Researcher: The target is an N-acetyltransferase from Betaproteobacteria, possibly one domain of it: MSALASNPAKNRFSTDLAYPSLEVVRLAPEWRGGLQQFFKDLNESGDDVFFSPHPTDVESIRRVAAHDGKDIYYLLIEQGKTVGYGMLRGWDEGYQIPSLGLAIHPSVRGQGLGKMLMGFLHLQAFRRGAEKVRLRVNSTNDKALKLYKGLGYVFEEDPHQVDLLVGFKDLGTE

The starting binder is a nanobody: DVQLVESGGGLVQPGGSLRLSCAASESLFSINNLAWYRQGPGEQRELVAVISSSGNTHYADSVKGRFTISRDNAKNMVYLLMSNLRPEDTAVYYCNRLYYTPWGQGTQVTVSS

Folding the sequences together gives this model.
Amino acid sequence: MSALASNPAKNRFSTDLAYPSLEVVRLAPEWRGGLQQFFKDLNESGDDVFFSPHPTDVESIRRVAAHDGKDIYYLLIEQGKTVGYGMLRGWDEGYQIPSLGLAIHPSVRGQGLGKMLMGFLHLQAFRRGAEKVRLRVNSTNDKALKLYKGLGYVFEEDPHQVDLLVGFKDLGTE
Amino acid sequence: DVQLVESGGGLVQPGGSLRLSCAASESLFSINNLAWYRQGPGEQRELVAVISSSGNTHYADSVKGRFTISRDNAKNMVYLLMSNLRPEDTAVYYCNRLYYTPWGQGTQVTVSS
Repeated sequence: MSALASNPAKNRFSTDLAYPSLEVVRLAPEWRGGLQQFFKDLNESGDDVFFSPHPTDVESIRRVAAHDGKDIYYLLIEQGKTVGYGMLRGWDEGYQIPSLGLAIHPSVRGQGLGKMLMGFLHLQAFRRGAEKVRLRVNSTNDKALKLYKGLGYVFEEDPHQVDLLVGFKDLGTE
Repeated sequence: DVQLVESGGGLVQPGGSLRLSCAASESLFSINNLAWYRQGPGEQRELVAVISSSGNTHYADSVKGRFTISRDNAKNMVYLLMSNLRPEDTAVYYCNRLYYTPWGQGTQVTVSS
């Protein structure tokens, strides 16, 4: 008589093998291959039209993965696969307000990972003394705009391009 | 340093077609996203179409289904095929890297009966 102790369905959380690992790591040369595949997958899904932070050829990825400056680049890793890419840029050029960029792999969207990675980047900017974070978004990207406004970004039109919005978030306000 | 020169504009009747061309001074292989913009009389410059290095495209709602952007990296050319043209398509058309600031001379398209 062992019916009460051995139902695997009741023990769905008894091992960690059922939970995919999720890590945020700083971009480094060992992650080049994962980043290359991430961009290949974005290109196949059509997302590269609005997310193109730098050239994505092998040499360009090698250069950004070996970056040795003040700008910071992070990857989101799920079970060894690169599923997100996020950055804060502008410090290398002497700007005090960094520009945030990110993309989430199409296979893992709708799980709150974009919001989580933005929160991580906001914390990184805060810890580095930034008072604000800036981002740019195409005015037709309603999904991204809704997310950013919900995170406290306030948008203005870019004075040089009508279809581009610039958003700012205060990091030090309650 | 990459120069992009627009051509192929002209006068066309409503419902007509034109193909705009954009010649690049350097190989397009190293340039990710290329775009056509337009600026009508008294209006701000607006994005019309985007093409990525992988061939993915995006169009403004006002031209979707009528305009087609393409690129020929071997010839260093970007094209905009415009069909079923309307008077409101009258503008100076510009080719540029997406969100890049320096602008070329543009090419005038006039849709008029």

Where does it sit?

Modeller: Mainly against two target stretches, Leu42 to Asp57 and His160 to Leu164, with Asn138 nearby. Numbering is sequential along each chain and follows no antibody scheme. All structures and outcomes here are computed predictions, unverified by measurement.

Researcher: Is changing the binder's asparagine 32 to aspartate, asparagine 56 to arginine and tyrosine 99 to histidine an upgrade?

Modeller: Asn32 hydrogen-bonds to target Ser52 and His54, Asn56 to target Asn43 and Asp48, and Tyr99 to target Asn138 and Gln161. The prediction is a large downgrade from the reference, our best design so far. No reliable pose emerges, perhaps because three polar anchors change together.

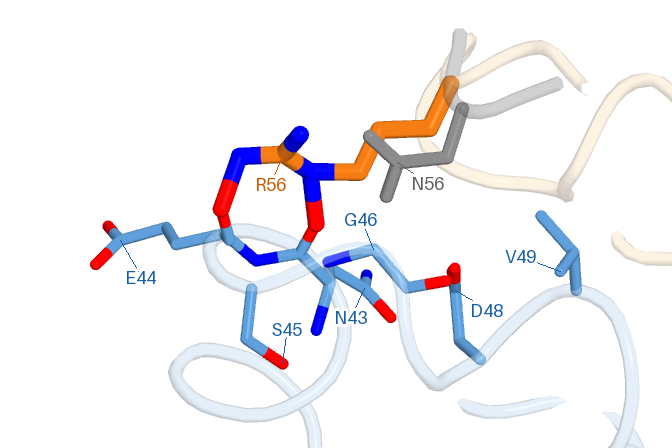
Asparagine 56 to arginine near target Asn43 and Asp48, with the old side chain gray, the new orange and the target blue. Throughout, dashed lines are the polar contacts of just the one model drawn; the description keeps to bonds found in a majority of the models.

Researcher: Would serine 54 to valine, with asparagine 56 to arginine, make the binder better? Both original residues touch target Asn43 and Asp48.

Modeller: Probably not; it looks far worse, with no dependable pose. Valine cannot replace serine's hydrogen bond, and arginine may be too long here.

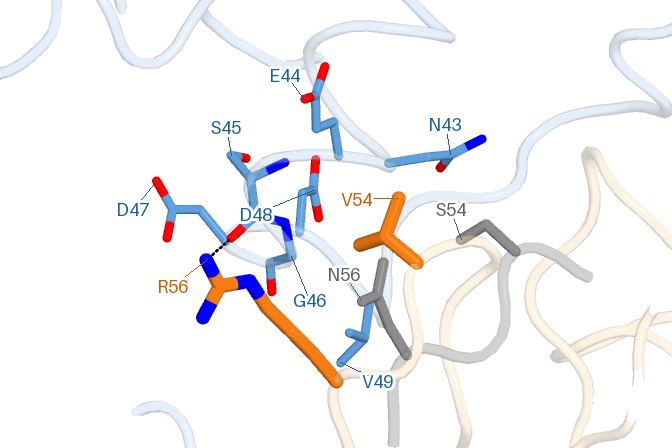
Serine 54 to valine and asparagine 56 to arginine, near target Asn43 and Asp48.

Researcher: Evaluate serine 54 to threonine, histidine 58 to leucine and tyrosine 99 to serine. His58 rests against target Phe50.

Modeller: This mutant probably underperforms the reference badly. Its placement is uncertain, but removing two rings may cost packing.

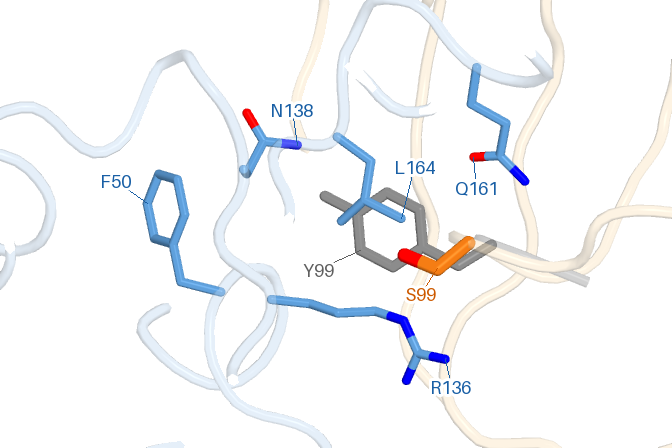
Tyrosine 99 to serine, near target Asn138 and Leu164.

Researcher: Where does serine 53 to asparagine, with serine 54 to lysine and tyrosine 99 to tryptophan, land? Of the original three, only Ser53 lacks a steady contact.

Modeller: Below the reference, as modelled, and without a settled pose. Lysine could complement target Asp48 in charge, but may fit poorly.

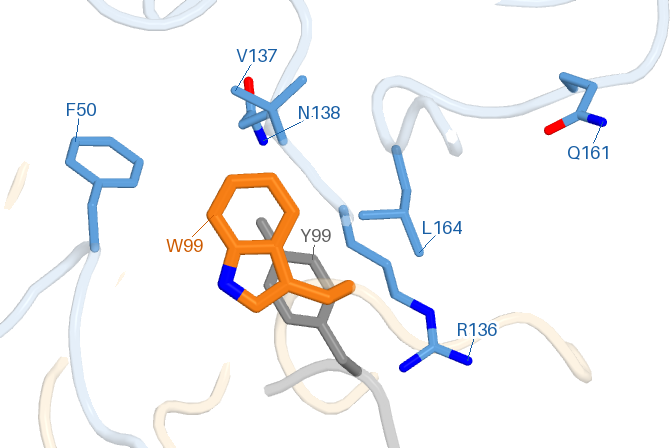
Tyrosine 99 to tryptophan, near target Phe50 and Asn138.

Researcher: Is serine 52 to alanine, with tyrosine 99 to isoleucine, an upgrade? Binder Ser52 hydrogen-bonds to target Asp48 and touches Val49.

Modeller: No, a predicted downgrade. The pose is unresolved, though both edits remove hydrogen-bonding hydroxyls, a plausible cost.

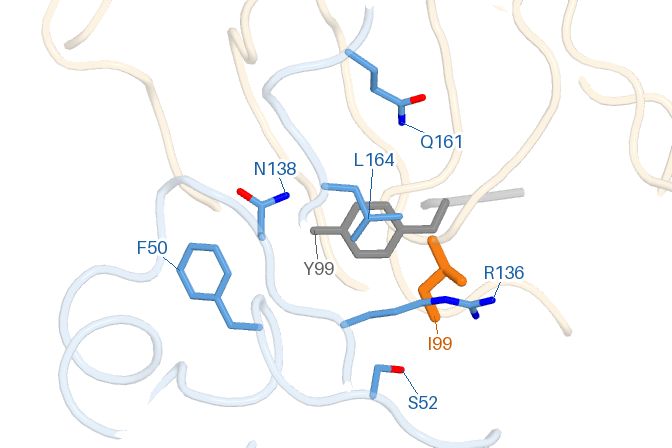
Tyrosine 99 to isoleucine, near target Asn138 and Leu164.

Researcher: Would isoleucine 31 to proline, with tyrosine 99 to tryptophan, help? Ile31 has no steady partner, while Tyr99 lies against target Gln161 and Leu164.

Modeller: Probably, yes, and both carry forward. Pro31 meets target Pro55, and Trp99 covers target Phe50, Asn138, Gln161 and Leu164. Binder Leu47 also reaches Phe50. Added packing may outweigh the hydrogen bonds lost at binder positions 32 and 99.

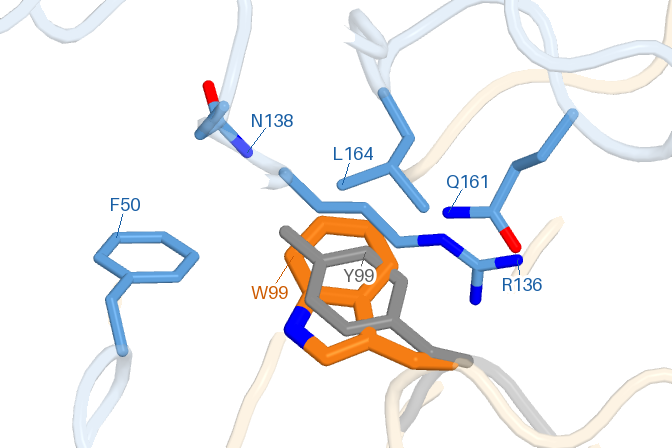
Tyrosine 99 to tryptophan, near target Phe50 and Gln161.

Researcher: Evaluate asparagine 32 to tyrosine with leucine 34 to valine. Neither currently holds a steady contact.

Modeller: It probably outperforms the reference, so both edits stay. Tyr32 lies against target Pro55, while Val34 stays off the interface. Binder Val50 and Leu98 gain contact with target Phe50. Aromatic rings pack well against proline, which may explain the gain, though neither edit is isolated.

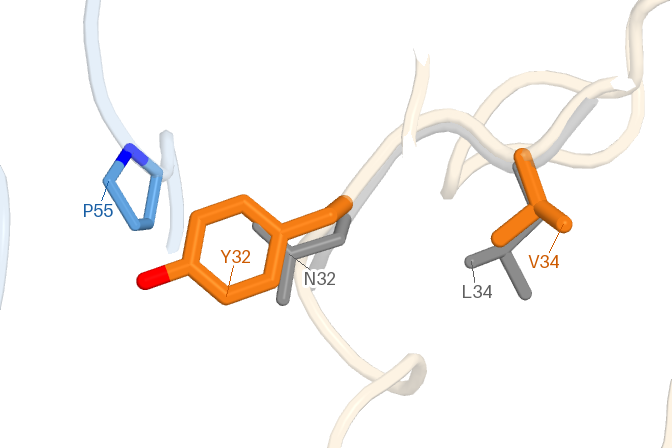
Asparagine 32 to tyrosine and leucine 34 to valine, with target Pro55.

Researcher: Where does tyrosine 32 to serine, with serine 54 to asparagine, land? Tyr32 touches target Pro55, and Ser54 bonds to target Asp48.

Modeller: Far below the reference, by prediction. Asn54 hydrogen-bonds to both target Asn43 and Asp48, but Ser32 loses target Pro55, and Trp99 loses target Gln161. The extra bond apparently cannot repay the lost packing.

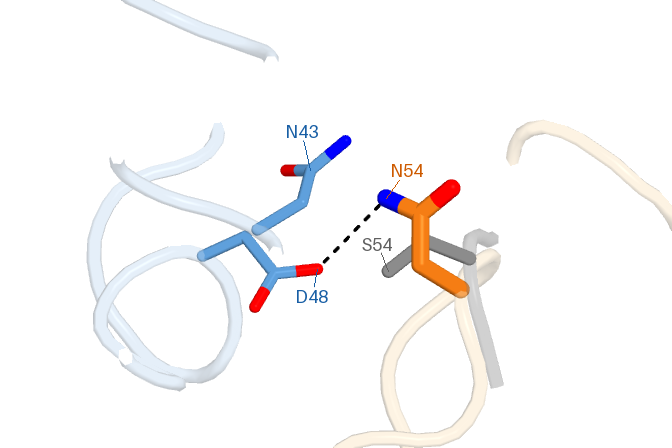
Serine 54 to asparagine, near target Asn43 and Asp48.

Researcher: Is valine 50 to threonine, with serine 54 to aspartate, an upgrade? Binder Val50 sits against target Val49 and Phe50.

Modeller: No, a steep predicted downgrade, with no trustworthy pose. A hydroxyl beside that greasy patch and a negative charge beside target Asp48 could both hurt.

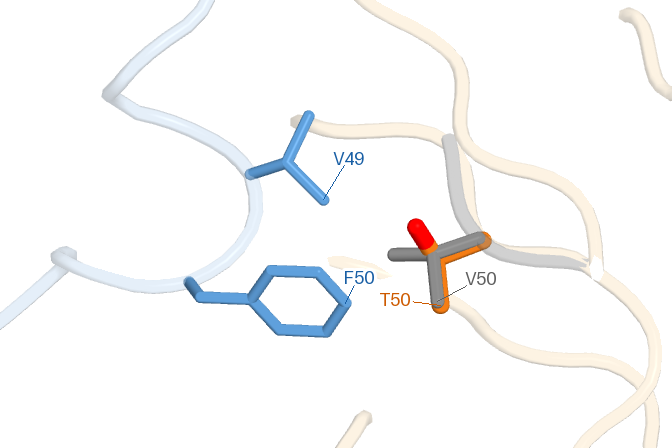
Valine 50 to threonine, overlaid on the earlier pose near target Val49 and Phe50.

Researcher: Would serine 54 to asparagine, with asparagine 56 to phenylalanine, improve things? Both originals bond to target Asp48, and Asn56 also touches target Gly46.

Modeller: Probably not; it looks much worse and cannot be placed reliably. Phenylalanine lacks the amide's hydrogen bonds and may crowd the target loop.

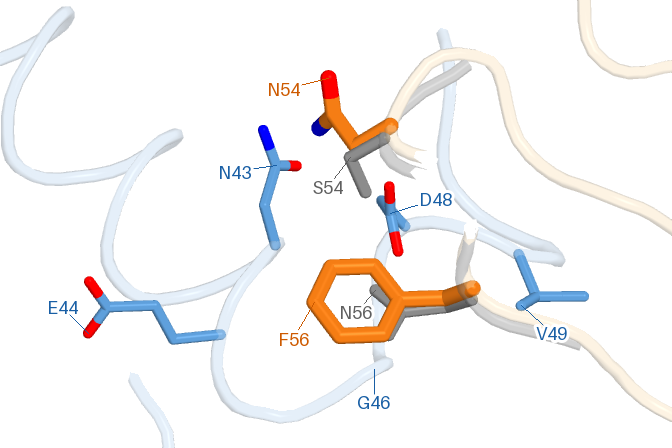
Serine 54 to asparagine and asparagine 56 to phenylalanine, overlaid on the earlier pose near target Gly46 and Asp48.

Researcher: Evaluate serine 52 to histidine with leucine 98 to isoleucine. The serine bonds to target Asp48; the leucine touches target Phe50.

Modeller: It probably falls far short of the reference. No clear pose appears, but histidine may be too bulky for serine's place.

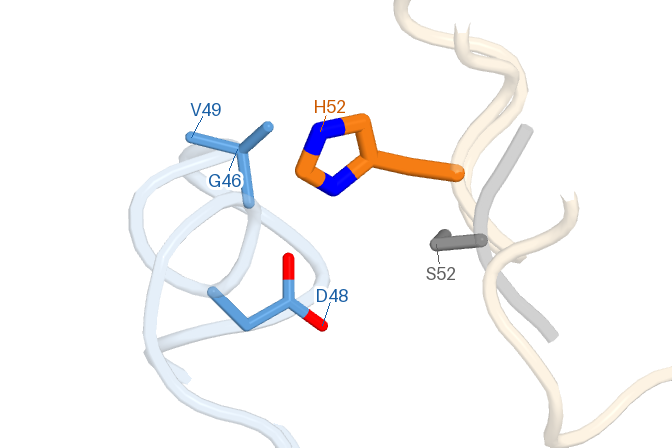
Serine 52 to histidine, near target Asp48 and Val49.

Researcher: Where does serine 52 to glycine, with asparagine 56 to tyrosine, land? The old side chains share target Asp48.

Modeller: Far below the reference in the prediction, with its position uncertain. Stripping those partners from the carboxylate is a likely cause.

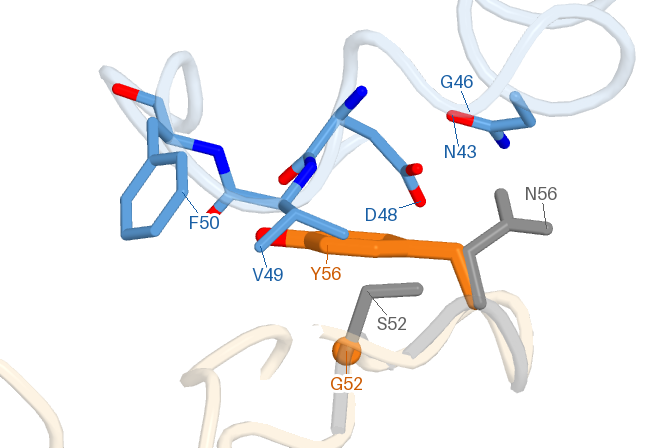
Serine 52 to glycine and asparagine 56 to tyrosine, overlaid on the earlier pose near target Asp48.

Researcher: Is proline 31 to isoleucine, with tyrosine 32 to asparagine and tryptophan 99 to tyrosine, an upgrade? The first two touch target Pro55, the third target Gln161 and Leu164.

Modeller: No, a computed downgrade. Asn32 regains its bond to target Ser52, and Tyr99 its bond to target Asn138. However, both Pro55 contacts vanish, and binder Leu47 and Val50 leave target Phe50. Packing again seems to matter more.

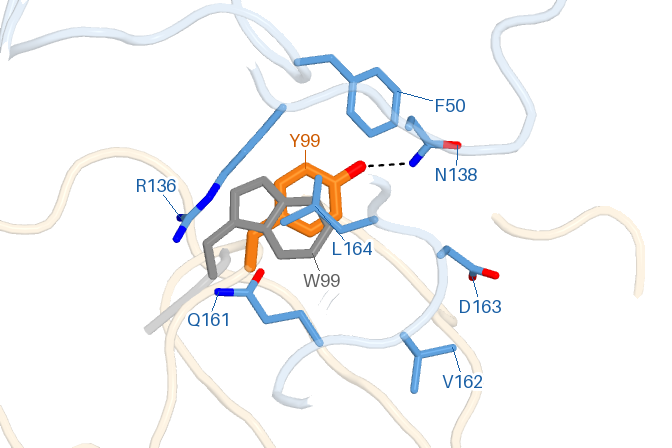
Tryptophan 99 to tyrosine, near target Asn138 and Leu164.

Researcher: Would proline 31 to isoleucine, serine 54 to glycine and tryptophan 99 to tyrosine make it better? Ser54 still touches target Asn43 and Asp48.

Modeller: Probably, yes, and this becomes the reference. Ile31 reaches target Pro55 and Asp57, Gly54's backbone bonds to target Asn43, and Tyr99 bonds to target Asn138. The backbones of binder Leu47 and Tyr100 bond to target Asp163 and Gln161, respectively. Two edits are shared with the previous mutant, so the difference points to Gly54, the retained Tyr32, or both.

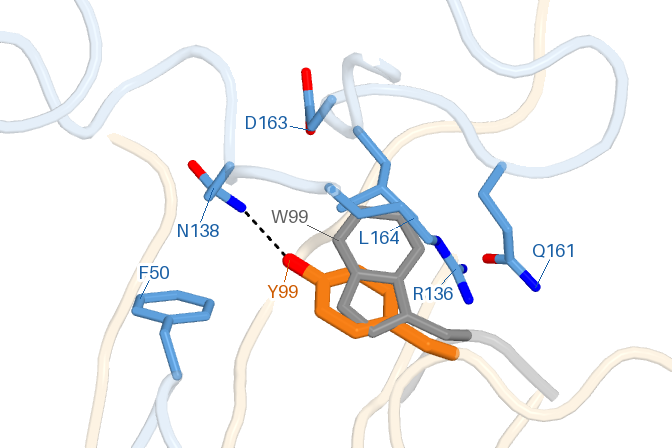
Tryptophan 99 to tyrosine, near target Asn138 and Gln161.

Researcher: Evaluate glycine 54 to leucine with threonine 57 to alanine. Gly54 bonds to target Asn43, while Thr57 only grazes target Val49.

Modeller: It probably underperforms the reference by a wide margin. Leu54 trades that bond for packing, Ala57 remains marginal, and binder Tyr100 loses its bond to target Gln161. Bulk at 54 may prevent a close approach.

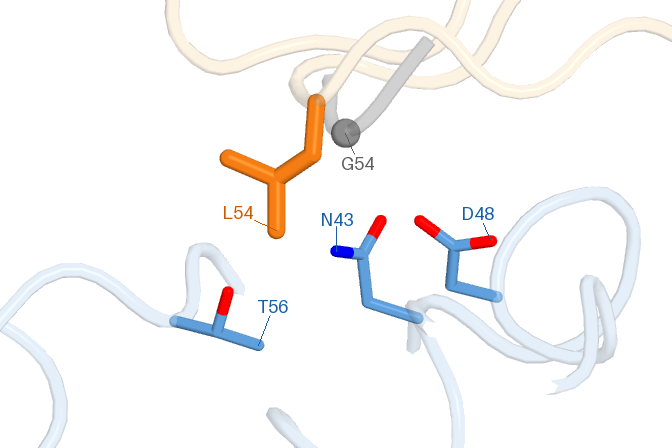
Glycine 54 to leucine, near target Asn43 and Asp48.

Researcher: Where does isoleucine 31 to leucine, with leucine 98 to aspartate and tyrosine 99 to arginine, land? Their target partners include Pro55, Phe50 and Leu164, respectively.

Modeller: It is expected far below the reference, without a convincing pose. Charged groups probably suit those last two hydrophobic partners poorly.

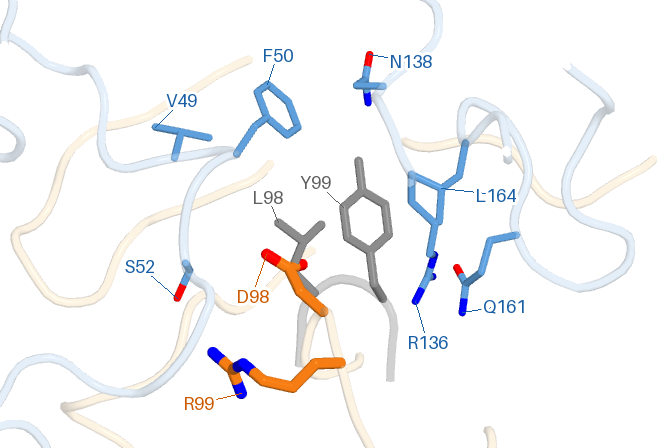
Leucine 98 to aspartate and tyrosine 99 to arginine, overlaid on the earlier pose near target Phe50 and Leu164.

Researcher: Is serine 30 to asparagine, with tyrosine 99 to tryptophan, an upgrade? Ser30 has no lasting contact; Tyr99 meets target Asn138 and Leu164.

Modeller: No, more of a predicted sidegrade, so the reference stays. Asn30 remains unengaged. Trp99 gives up the Asn138 bond but gains target Phe50 and a backbone bond to target Gln161, apparently an even trade.

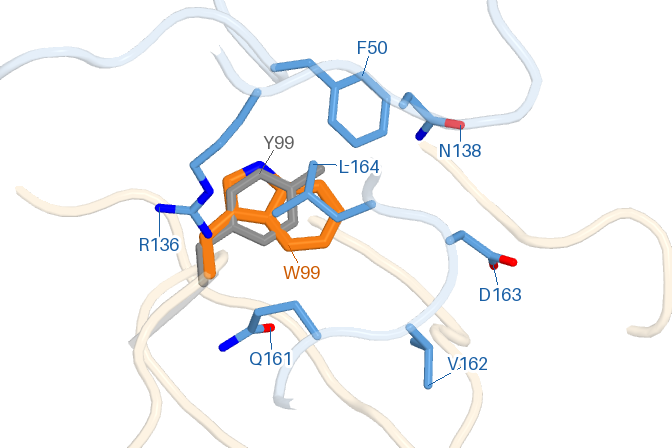
Tyrosine 99 to tryptophan, near target Phe50 and Gln161.

Researcher: Would phenylalanine 29 to serine, isoleucine 31 to proline and tyrosine 99 to tryptophan help? Phe29 has no steady partner, and Ile31 touches target Pro55 and Asp57.

Modeller: Probably not; it looks unchanged and is not kept. Pro31 only brushes Pro55, and binder Tyr100 loses its bond. Trp99 touches target Phe50 and Leu164 and bonds through its backbone to target Arg136, while binder Gln44 bonds to the target backbone at Asp158 and Pro159. Gains and losses may cancel.

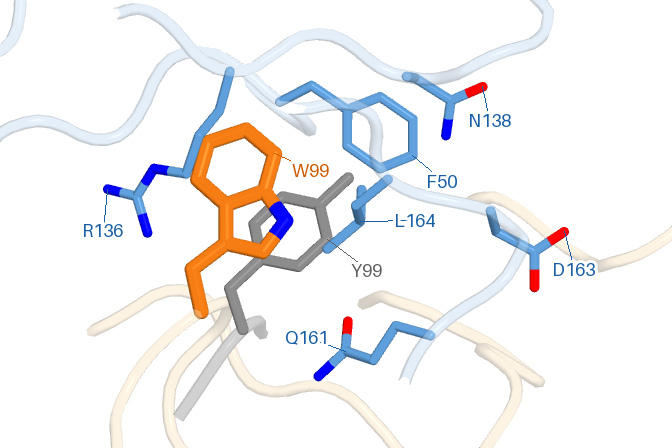
Tyrosine 99 to tryptophan, near target Phe50 and Arg136.

Researcher: Which design is best overall?

Modeller: The one carrying asparagine 32 to tyrosine, leucine 34 to valine and serine 54 to glycine. It is predicted to be far better than the start, with a confidently modelled interface: DVQLVESGGGLVQPGGSLRLSCAASESLFSIYNVAWYRQGPGEQRELVAVISSGGNTHYADSVKGRFTISRDNAKNMVYLLMSNLRPEDTAVYYCNRLYYTPWGQGTQVTVSS

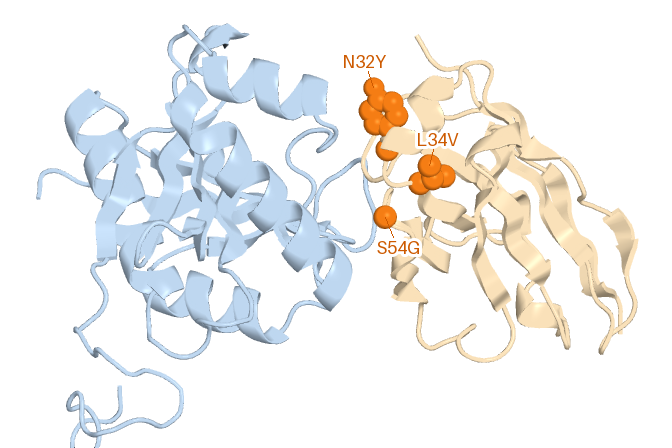
The final complex, target pale blue and binder pale orange, with side chains that differ from the start as orange spheres.

Researcher: What does this target want from a binder?

Modeller: The predictions favor short polar side chains, binder Ser52 and Asn56, around target Asp48, with little or no side chain at 54. Binder Asn33 holds the same target loop by its backbone. They also favor binder Leu47, Val50, His58 and Leu98 packed around target Phe50, and nonpolar or aromatic residues, Ile31 and Tyr32, against target Pro55. Binder position 99 suits tyrosine or tryptophan beside target Leu164.

Because the edits come in groups, individual preferences are inferred. Still, the predictions argue against bulk at binder position 54, replacing its Ser52 or Asn56, removing the ring at 32, and putting charges at 98 or 99.